# Design review of a minibinder against a Mobiluncus VbhA domain protein

The target is the antitoxin VbhA domain-containing protein from Mobiluncus.

Target sequence: MALELEKIFPDLFTGMTTEEIQRENDLWANQWLEGWQPDREQVKLGLMRRHGELTMDEFIKAVVKDAEEKYS

Starting binder: SKREEHEEFLKEFMERVDEIIDGEISSLRFDGEKGELRLEVRDNILYVVLIKKNGEERKKLTELRVSKSVLKRNREERINYMMFIAAIYYKLN

The two are predicted to dock like this:
């Protein structure tokens, strides 16, 4: 899949190299949710985790909160 | 609390995925009233399938396919994406 998240959410990818951007696109490319593509918050949380801005425990809490907000 | 149970489920999910990556088990199934989450290794490919249930009707919401070898090299990164799928499964049920 040729995902181009940096064109959809350009502010989240500020300062990232081409290689980092490609890696991020590759990580999301294989998901199949009906009518679903990663939204801004999901991409943001993933980037924060990969950049060391969230511990694994903090990431888990944020993922739970995200699901609660979207599927209540 | 239900939020704490959800967080605990995701931690359990991470551990069970680690067992699959390490070859200790080859499949894992979470089967709830409104959704089913399946993980299965076939031919060095991990399949992660999320199914929504409406009574007797079943609809596949997503299917993720990833090489086990790639998972071992990028374990945390790949598990992180599966956690969004697992969180949806838990919330459906």
């Amino acid at each position: 899949m040729a995902l181009e998240l940096e064109k959809i959410f350009p502010d989240l990818f500020t300062g990232m190299t081409t290689e980092e951007i490609q890696r991020e696109n590759d990580l999301w490319a294989n998901q199949w949710l009906e009518g679903w593509q990663p939204d801004r918050e999901q991409v943001k949380l993933g980037l924060m985790r990969r950049h060391g801005e969230l511990t694994m425990d903090e990431f888990i809490k944020a993922v739970v909160k995200d699901a609660e907000e979207k599927y209540s | 609390s239900k939020r704490e149970e959800h967080e605990e489920f995701l931690k359990e999910f991470m551990e069970r995925v680690d067992e699959i990556i390490d070859g200790e088990i080859s499949s894992l199934r979470f089967d709830g009233e409104k959704g089913e989450l399946r993980l299965e290794v076939r031919d060095n490919i991990l399949y992660v399938v999320l199914i929504k249930k409406n009574g007797e009707e079943r609809k596949k919401l997503t299917e993720l396919r990833v090489s086990k070898s790639v998972l071992k090299r990028n374990r945390e990164e790949r598990i992180n994406y599966m956690m969004f799928i697992a969180a949806i499964y838990y919330k459906l049920n």

Every structure and effect described here is a computed prediction, and none is measured.

## A to L at position 87

As a result of A to L at position 87, much predicted affinity is lost. Both side chains, on binder helix 3, only graze target V63 and A67. The binder shifts and its E7 loses a salt bridge to target K61, suggesting that leucine is too bulky here. The starting binder remains the parent sequence.

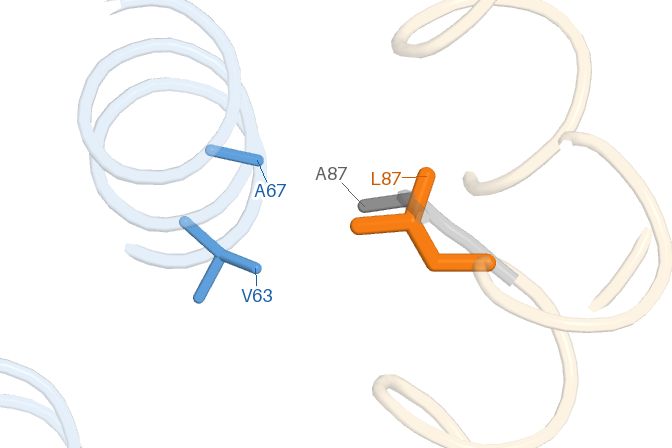
A to L at position 87 beside target V63 and A67, with the old side chain gray, the new one orange and target residues blue. Throughout, dashed lines are the polar contacts of just the one model drawn; some don't hold up in repeat predictions, and the text doesn't count them.

## E to N at position 7, R to P at 65, I to A at 85

When these substitutions enter the parent sequence, predicted binding declines. On binder helix 1, N7 keeps target I60 but loses V64 and the K61 salt bridge. Binder positions 65 and 85 make little contact either way, although proline may strain strand 4. The cause is not isolated, and none is kept.

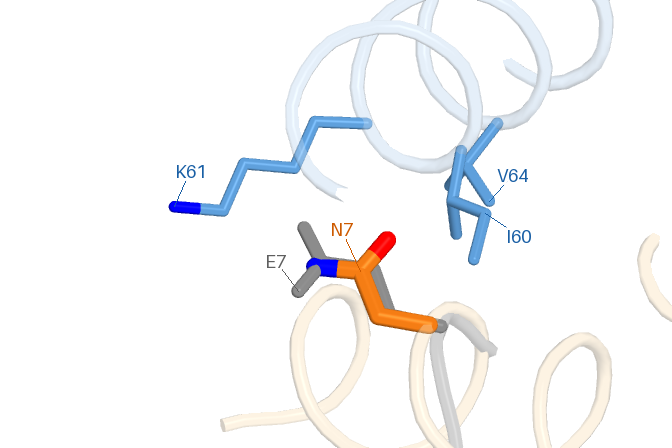
E to N at position 7, with target I60, K61 and V64.

## L to M at position 10, E to D at 76, F to Y at 84

With these substitutions included, the binder is expected to fall far below the parent sequence, which stands. D76 preserves the salt bridge to target R49, but all three positions give up hydrophobic partners: M10 loses target V63, D76 loses M56, and Y84 loses L45 and F59. Tyrosine's hydroxyl may suit that nonpolar pocket poorly.

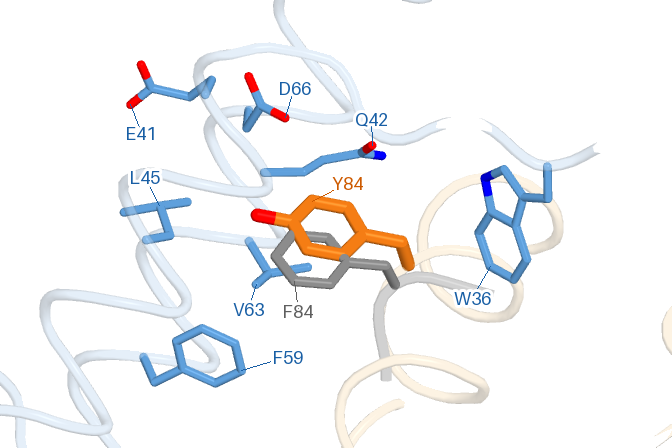
F to Y at position 84, with target Q42, L45, F59 and V63.

## R to D at position 3

With R to D at position 3, predicted affinity is neither gained nor lost, so R3 stays. A salt bridge to target E68 gives way to neighboring negative charges, which suggests that this pairing near the binder's N-terminus contributes little.

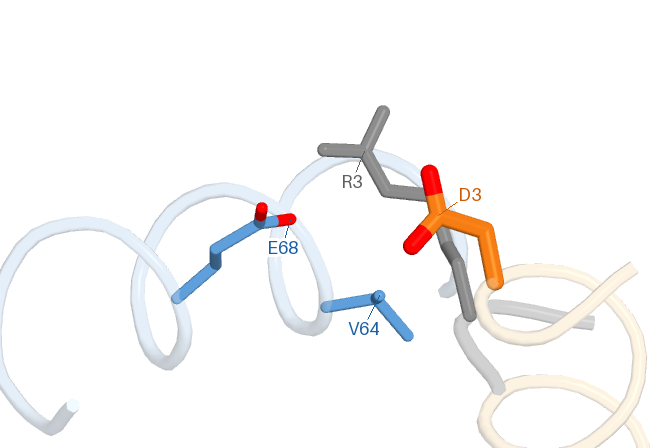
R to D at position 3, with target V64 and E68.

## L to Q at position 64, R to Y at 65

When this pair is introduced into strand 4, modelled binding holds steady. Q64 rests against target Q31, which leucine only brushes, while Y65 remains marginal beside target N30 and L33. These contacts seem peripheral, and neither substitution is retained.

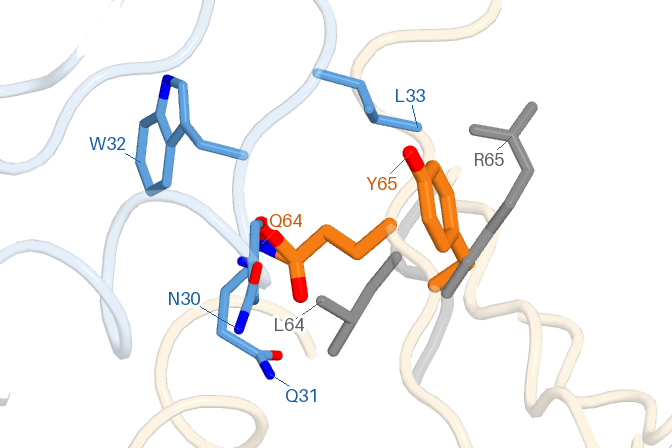
L to Q at position 64 and R to Y at 65, with target N30, Q31 and L33.

## E to K at position 77, N to D at 80, F to S at 84

As long as these substitutions are included, the binder is predicted to underperform the parent sequence. K77 hydrogen bonds to the backbone of target D26, and D80 forms salt bridges with target R49 and R50, though close to the acidic E24. S84 hydrogen bonds to target Q42 but loses L45, F59 and V63. The new polar contacts probably cannot replace a buried aromatic ring, and the variant is dropped.

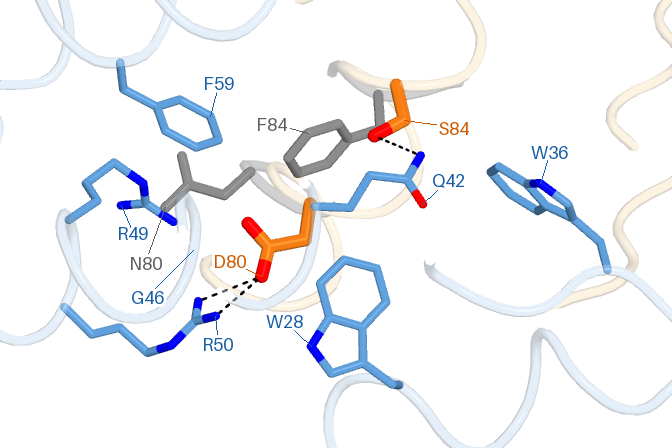
F to S at position 84 and N to D at 80, with target Q42, R49, R50 and F59.

## I to K at position 88

As a result of I to K at position 88, predicted affinity is gained. Both residues lie against target Y71, so the contacts do not explain the difference. Lysine may suit a partly exposed site, laying its carbon chain along the ring with its charge in water. K88 joins the parent sequence.

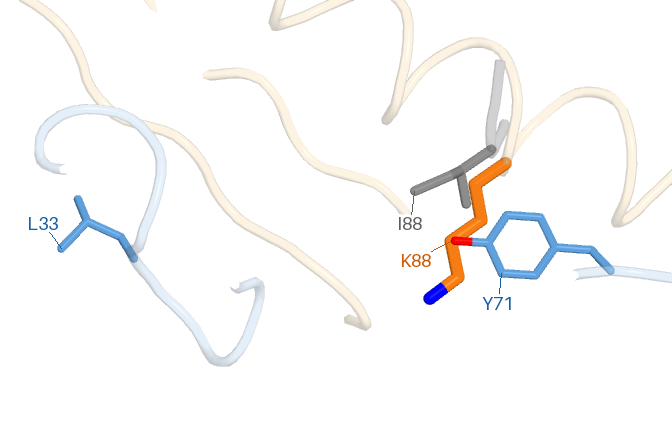
I to K at position 88, with target L33 and Y71.

## L to V at position 64, N to D at 80

When these two substitutions are made, computed binding holds steady, and neither is kept. V64 no longer reaches target Q31, while D80 retains target F59 and adds salt bridges to R49 and R50. The effects may cancel, or the cost of desolvating the charges may offset their attraction.

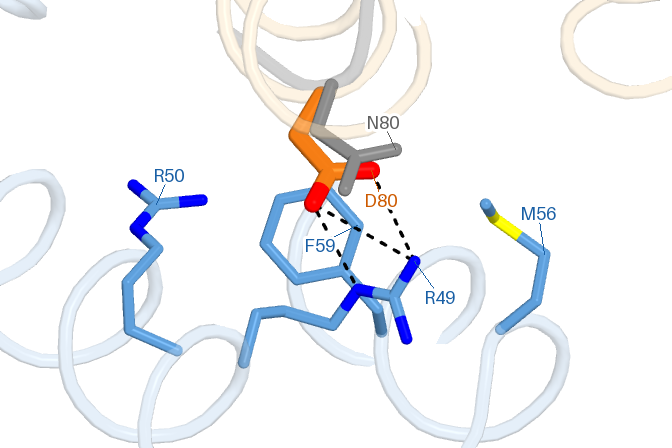
N to D at position 80, with target R49, R50 and F59.

## M to Q at position 14, Y to L at 81, K to M at 91

With this set included, the binder is expected to outbind the parent sequence. Q14 largely withdraws from target M56. L81 keeps target L27 and W28 while shedding tyrosine's other contacts, including a hydrogen bond to E24. M91 retains target A67, E68 and Y71 and adds S72. Nonpolar side chains may fit better at 81 and 91, but the credit cannot be divided. All three carry forward.

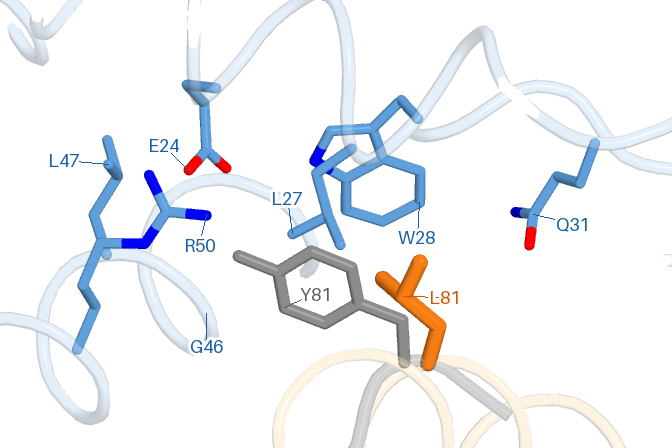
Y to L at position 81, with target E24, L27, W28 and Q31.

## E to K at position 76

Following E to K at position 76, predicted affinity is essentially unchanged. Lysine loses both the salt bridge to target R49 and the contact with M56, which binder M83 now touches. The glutamate appears dispensable, though it stays in the parent sequence.

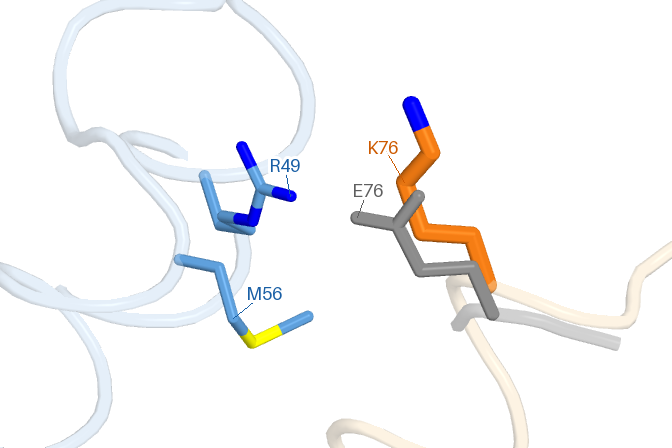
E to K at position 76, with target R49 and M56.

## E to Y at position 7, L to W at 10

When both aromatics are introduced, predicted binding declines sharply. Y7 loses glutamate's close contacts with target I60, K61 and V64, and W10 keeps target I60 but trades V63 for V64. Large rings may fit poorly where helix 1 meets the target helix. Neither is adopted.

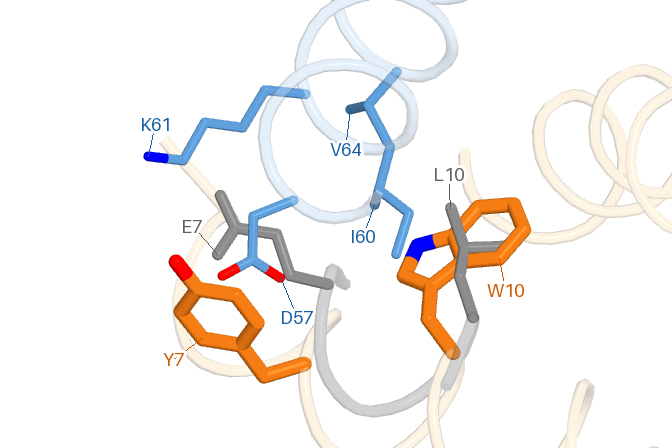
E to Y at position 7 and L to W at 10, with the old binder laid onto the new pose beside target I60, K61 and V64.

## K to N at position 11, E to I at 63

As long as this pair is present, the binder is predicted to trail the parent sequence, which stands. N11 loses the salt bridge to target D57, position 63 loses its backbone hydrogen bond to target E34, and the binder docks differently. Isoleucine could still make a backbone bond, so that loss probably reflects the altered placement.

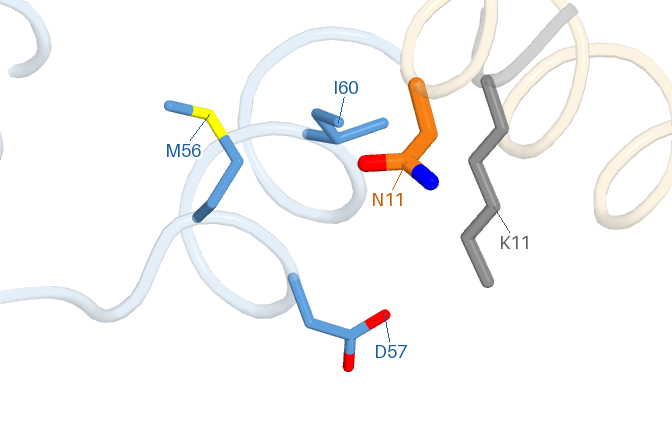
K to N at position 11, with target D57 and I60.

## R to V at position 3, E to D at 7, F to I at 84

As a result of these substitutions, predicted affinity falls steeply, and the variant is discarded. The binder cannot be placed reliably, so its new contacts are unknown. Removing the F84 ring from among target W36, Q42, L45, F59 and V63 is a plausible cause, though shortening E7 may contribute.

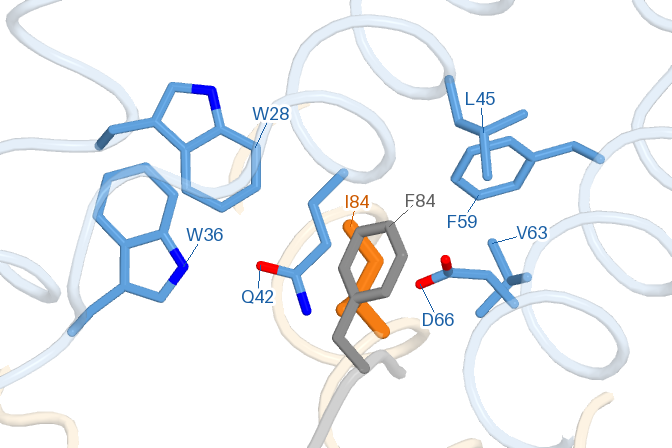
F to I at position 84, with target W36, L45, F59 and V63.

## R to V at position 65, E to Q at 76, M to R at 83

When this set enters the parent sequence, modelled binding drops severely and no dependable binding arrangement emerges. Binder positions 65 and 76 tolerate some other substitutions, so suspicion falls on R83, which puts a charge where methionine meets target F59 and I60. None is kept.

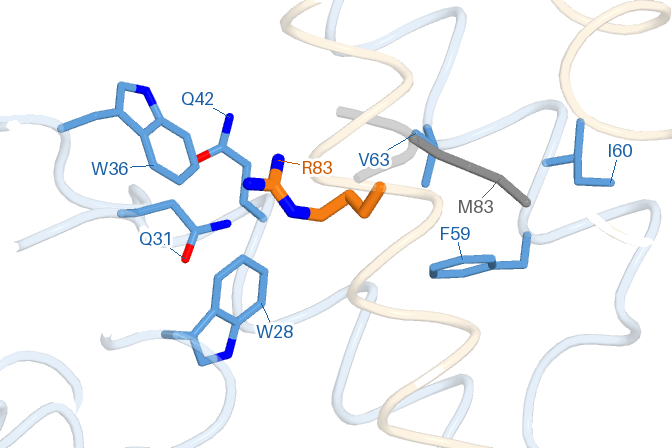
M to R at position 83, with target F59, I60 and V63.

## K to E at position 11, L to F at 64

With these substitutions included, the binder is expected to track the parent sequence closely. E11 puts a like charge beside target D57 in place of a salt bridge, and F64 keeps target Q31 but loses L33. This tolerance suggests that the lost bridge alone does not explain the N11 variant's decline. The parent sequence is unchanged.

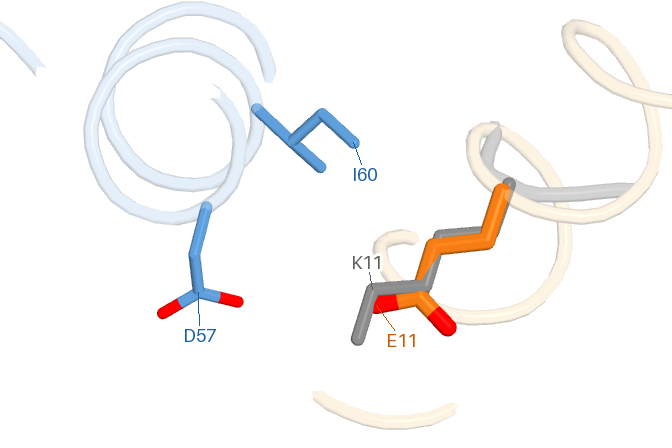
K to E at position 11, with target D57 and I60.

## R to Q at position 78, K to G at 88

As a result of this pair, much predicted affinity is lost. Q78 lets go of target L27, G88 lets go of target Y71, and the binder shifts. Helix 3 may need these supports, and glycine may also destabilize it. Neither substitution is retained.

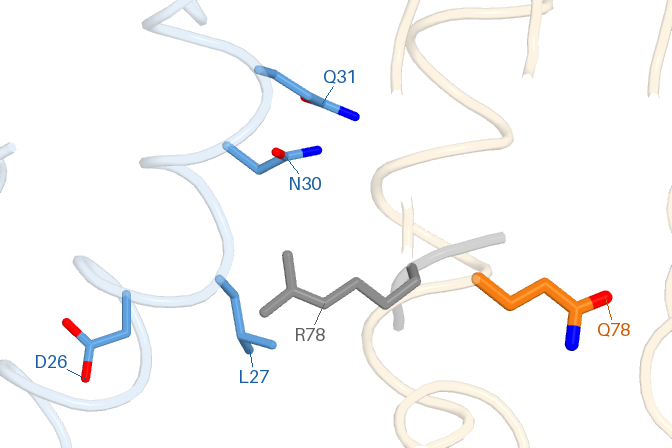
R to Q at position 78, with target D26, L27 and Q31.

## H to W at position 6, L to T at 64, E to L at 77

When these three are introduced, computed binding declines, and they are set aside. W6 and L77 retain target V64 and L27 respectively, while T64 exchanges target Q31 and L33 for E34. The binder moves and its L10 loses target V63, but the contacts single out no substitution.

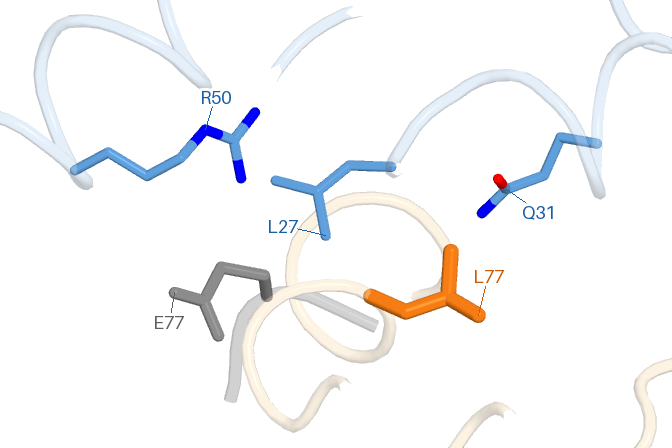
E to L at position 77, with target L27, Q31 and R50.

## R to G at position 3

With R to G at position 3 included, the binder is predicted to match the parent sequence closely. Glycine loses the salt bridge to target E68 and scarcely reaches V64, again suggesting that this side chain matters little. R3 remains.

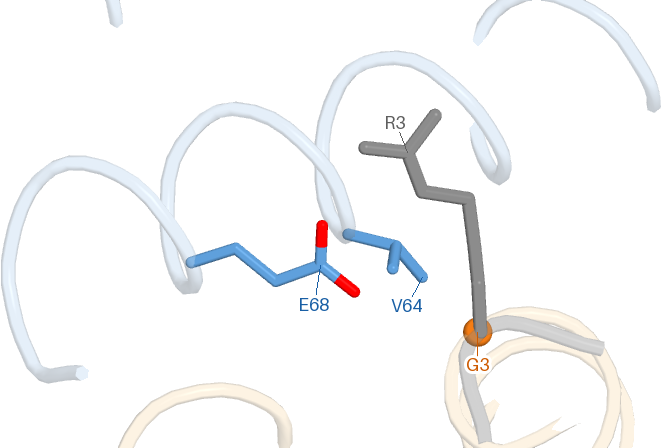
R to G at position 3, with target V64 and E68.

## R to H at position 78, M to L at 83

As a result of these substitutions, predicted affinity is gained, and both are kept. H78 holds target L27 without arginine's hydrogen bond to its backbone, and L83 keeps target F59 but loses I60. Nearby, binder E77, N80 and L81 gain contacts with target R50, R49 and W36 respectively, while helix 1 loses its salt bridges to target D57 and K61. Helix 3 may seat more snugly, though neither substitution is tested alone.

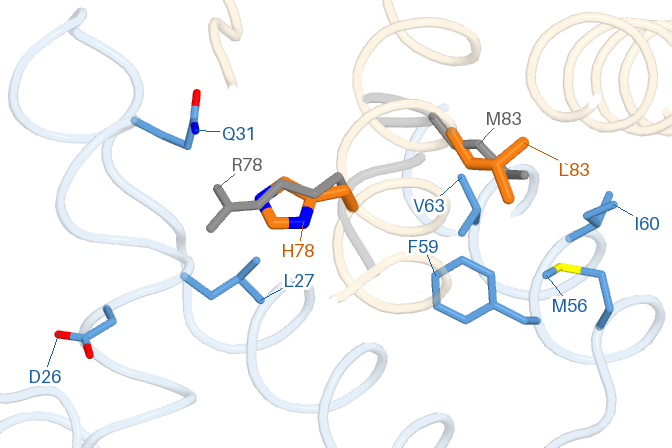
M to L at position 83 and R to H at 78, with target L27, F59 and I60.

## The resulting design and the target's preferences

This last variant is the best overall, with predicted binding far better than the starting binder's. It carries Q14, H78, L81, L83, K88 and M91.

Final binder: SKREEHEEFLKEFQERVDEIIDGEISSLRFDGEKGELRLEVRDNILYVVLIKKNGEERKKLTELRVSKSVLKRNREEHINLMLFIAAKYYMLN

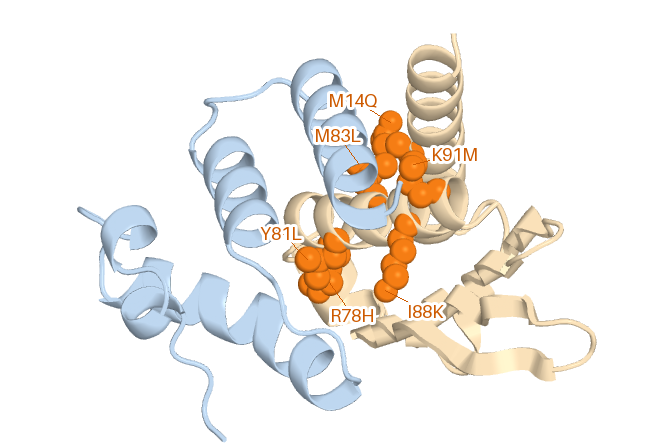
The final complex, with the target pale blue, the binder pale orange and side chains that differ from the start as orange spheres.

The predictions favor a hydrophobic center on binder helix 3: phenylalanine at 84 among target W28, W36, L45, F59 and V63, leucine at 81 against target L27 and W28, and leucine at 83 against target F59. Every variant that replaces F84 fares worse, although each also carries other substitutions. Around this center, they favor a small residue at 87, a side chain at 78 that reaches target L27, and lysine at 88 and methionine at 91 along target Y71. On helix 1, they favor keeping E7 and L10 against the target's I60 to V64 stretch.

Individual salt bridges appear to matter less, since charge reversals at binder positions 3, 11 and 76 are tolerated and added bridges at 80 bring no evident gain. The predictions argue against bulk at 87 and, less certainly because the substitutions come in groups, against large aromatics at 7 and 10, arginine at 83 and glycine at 88.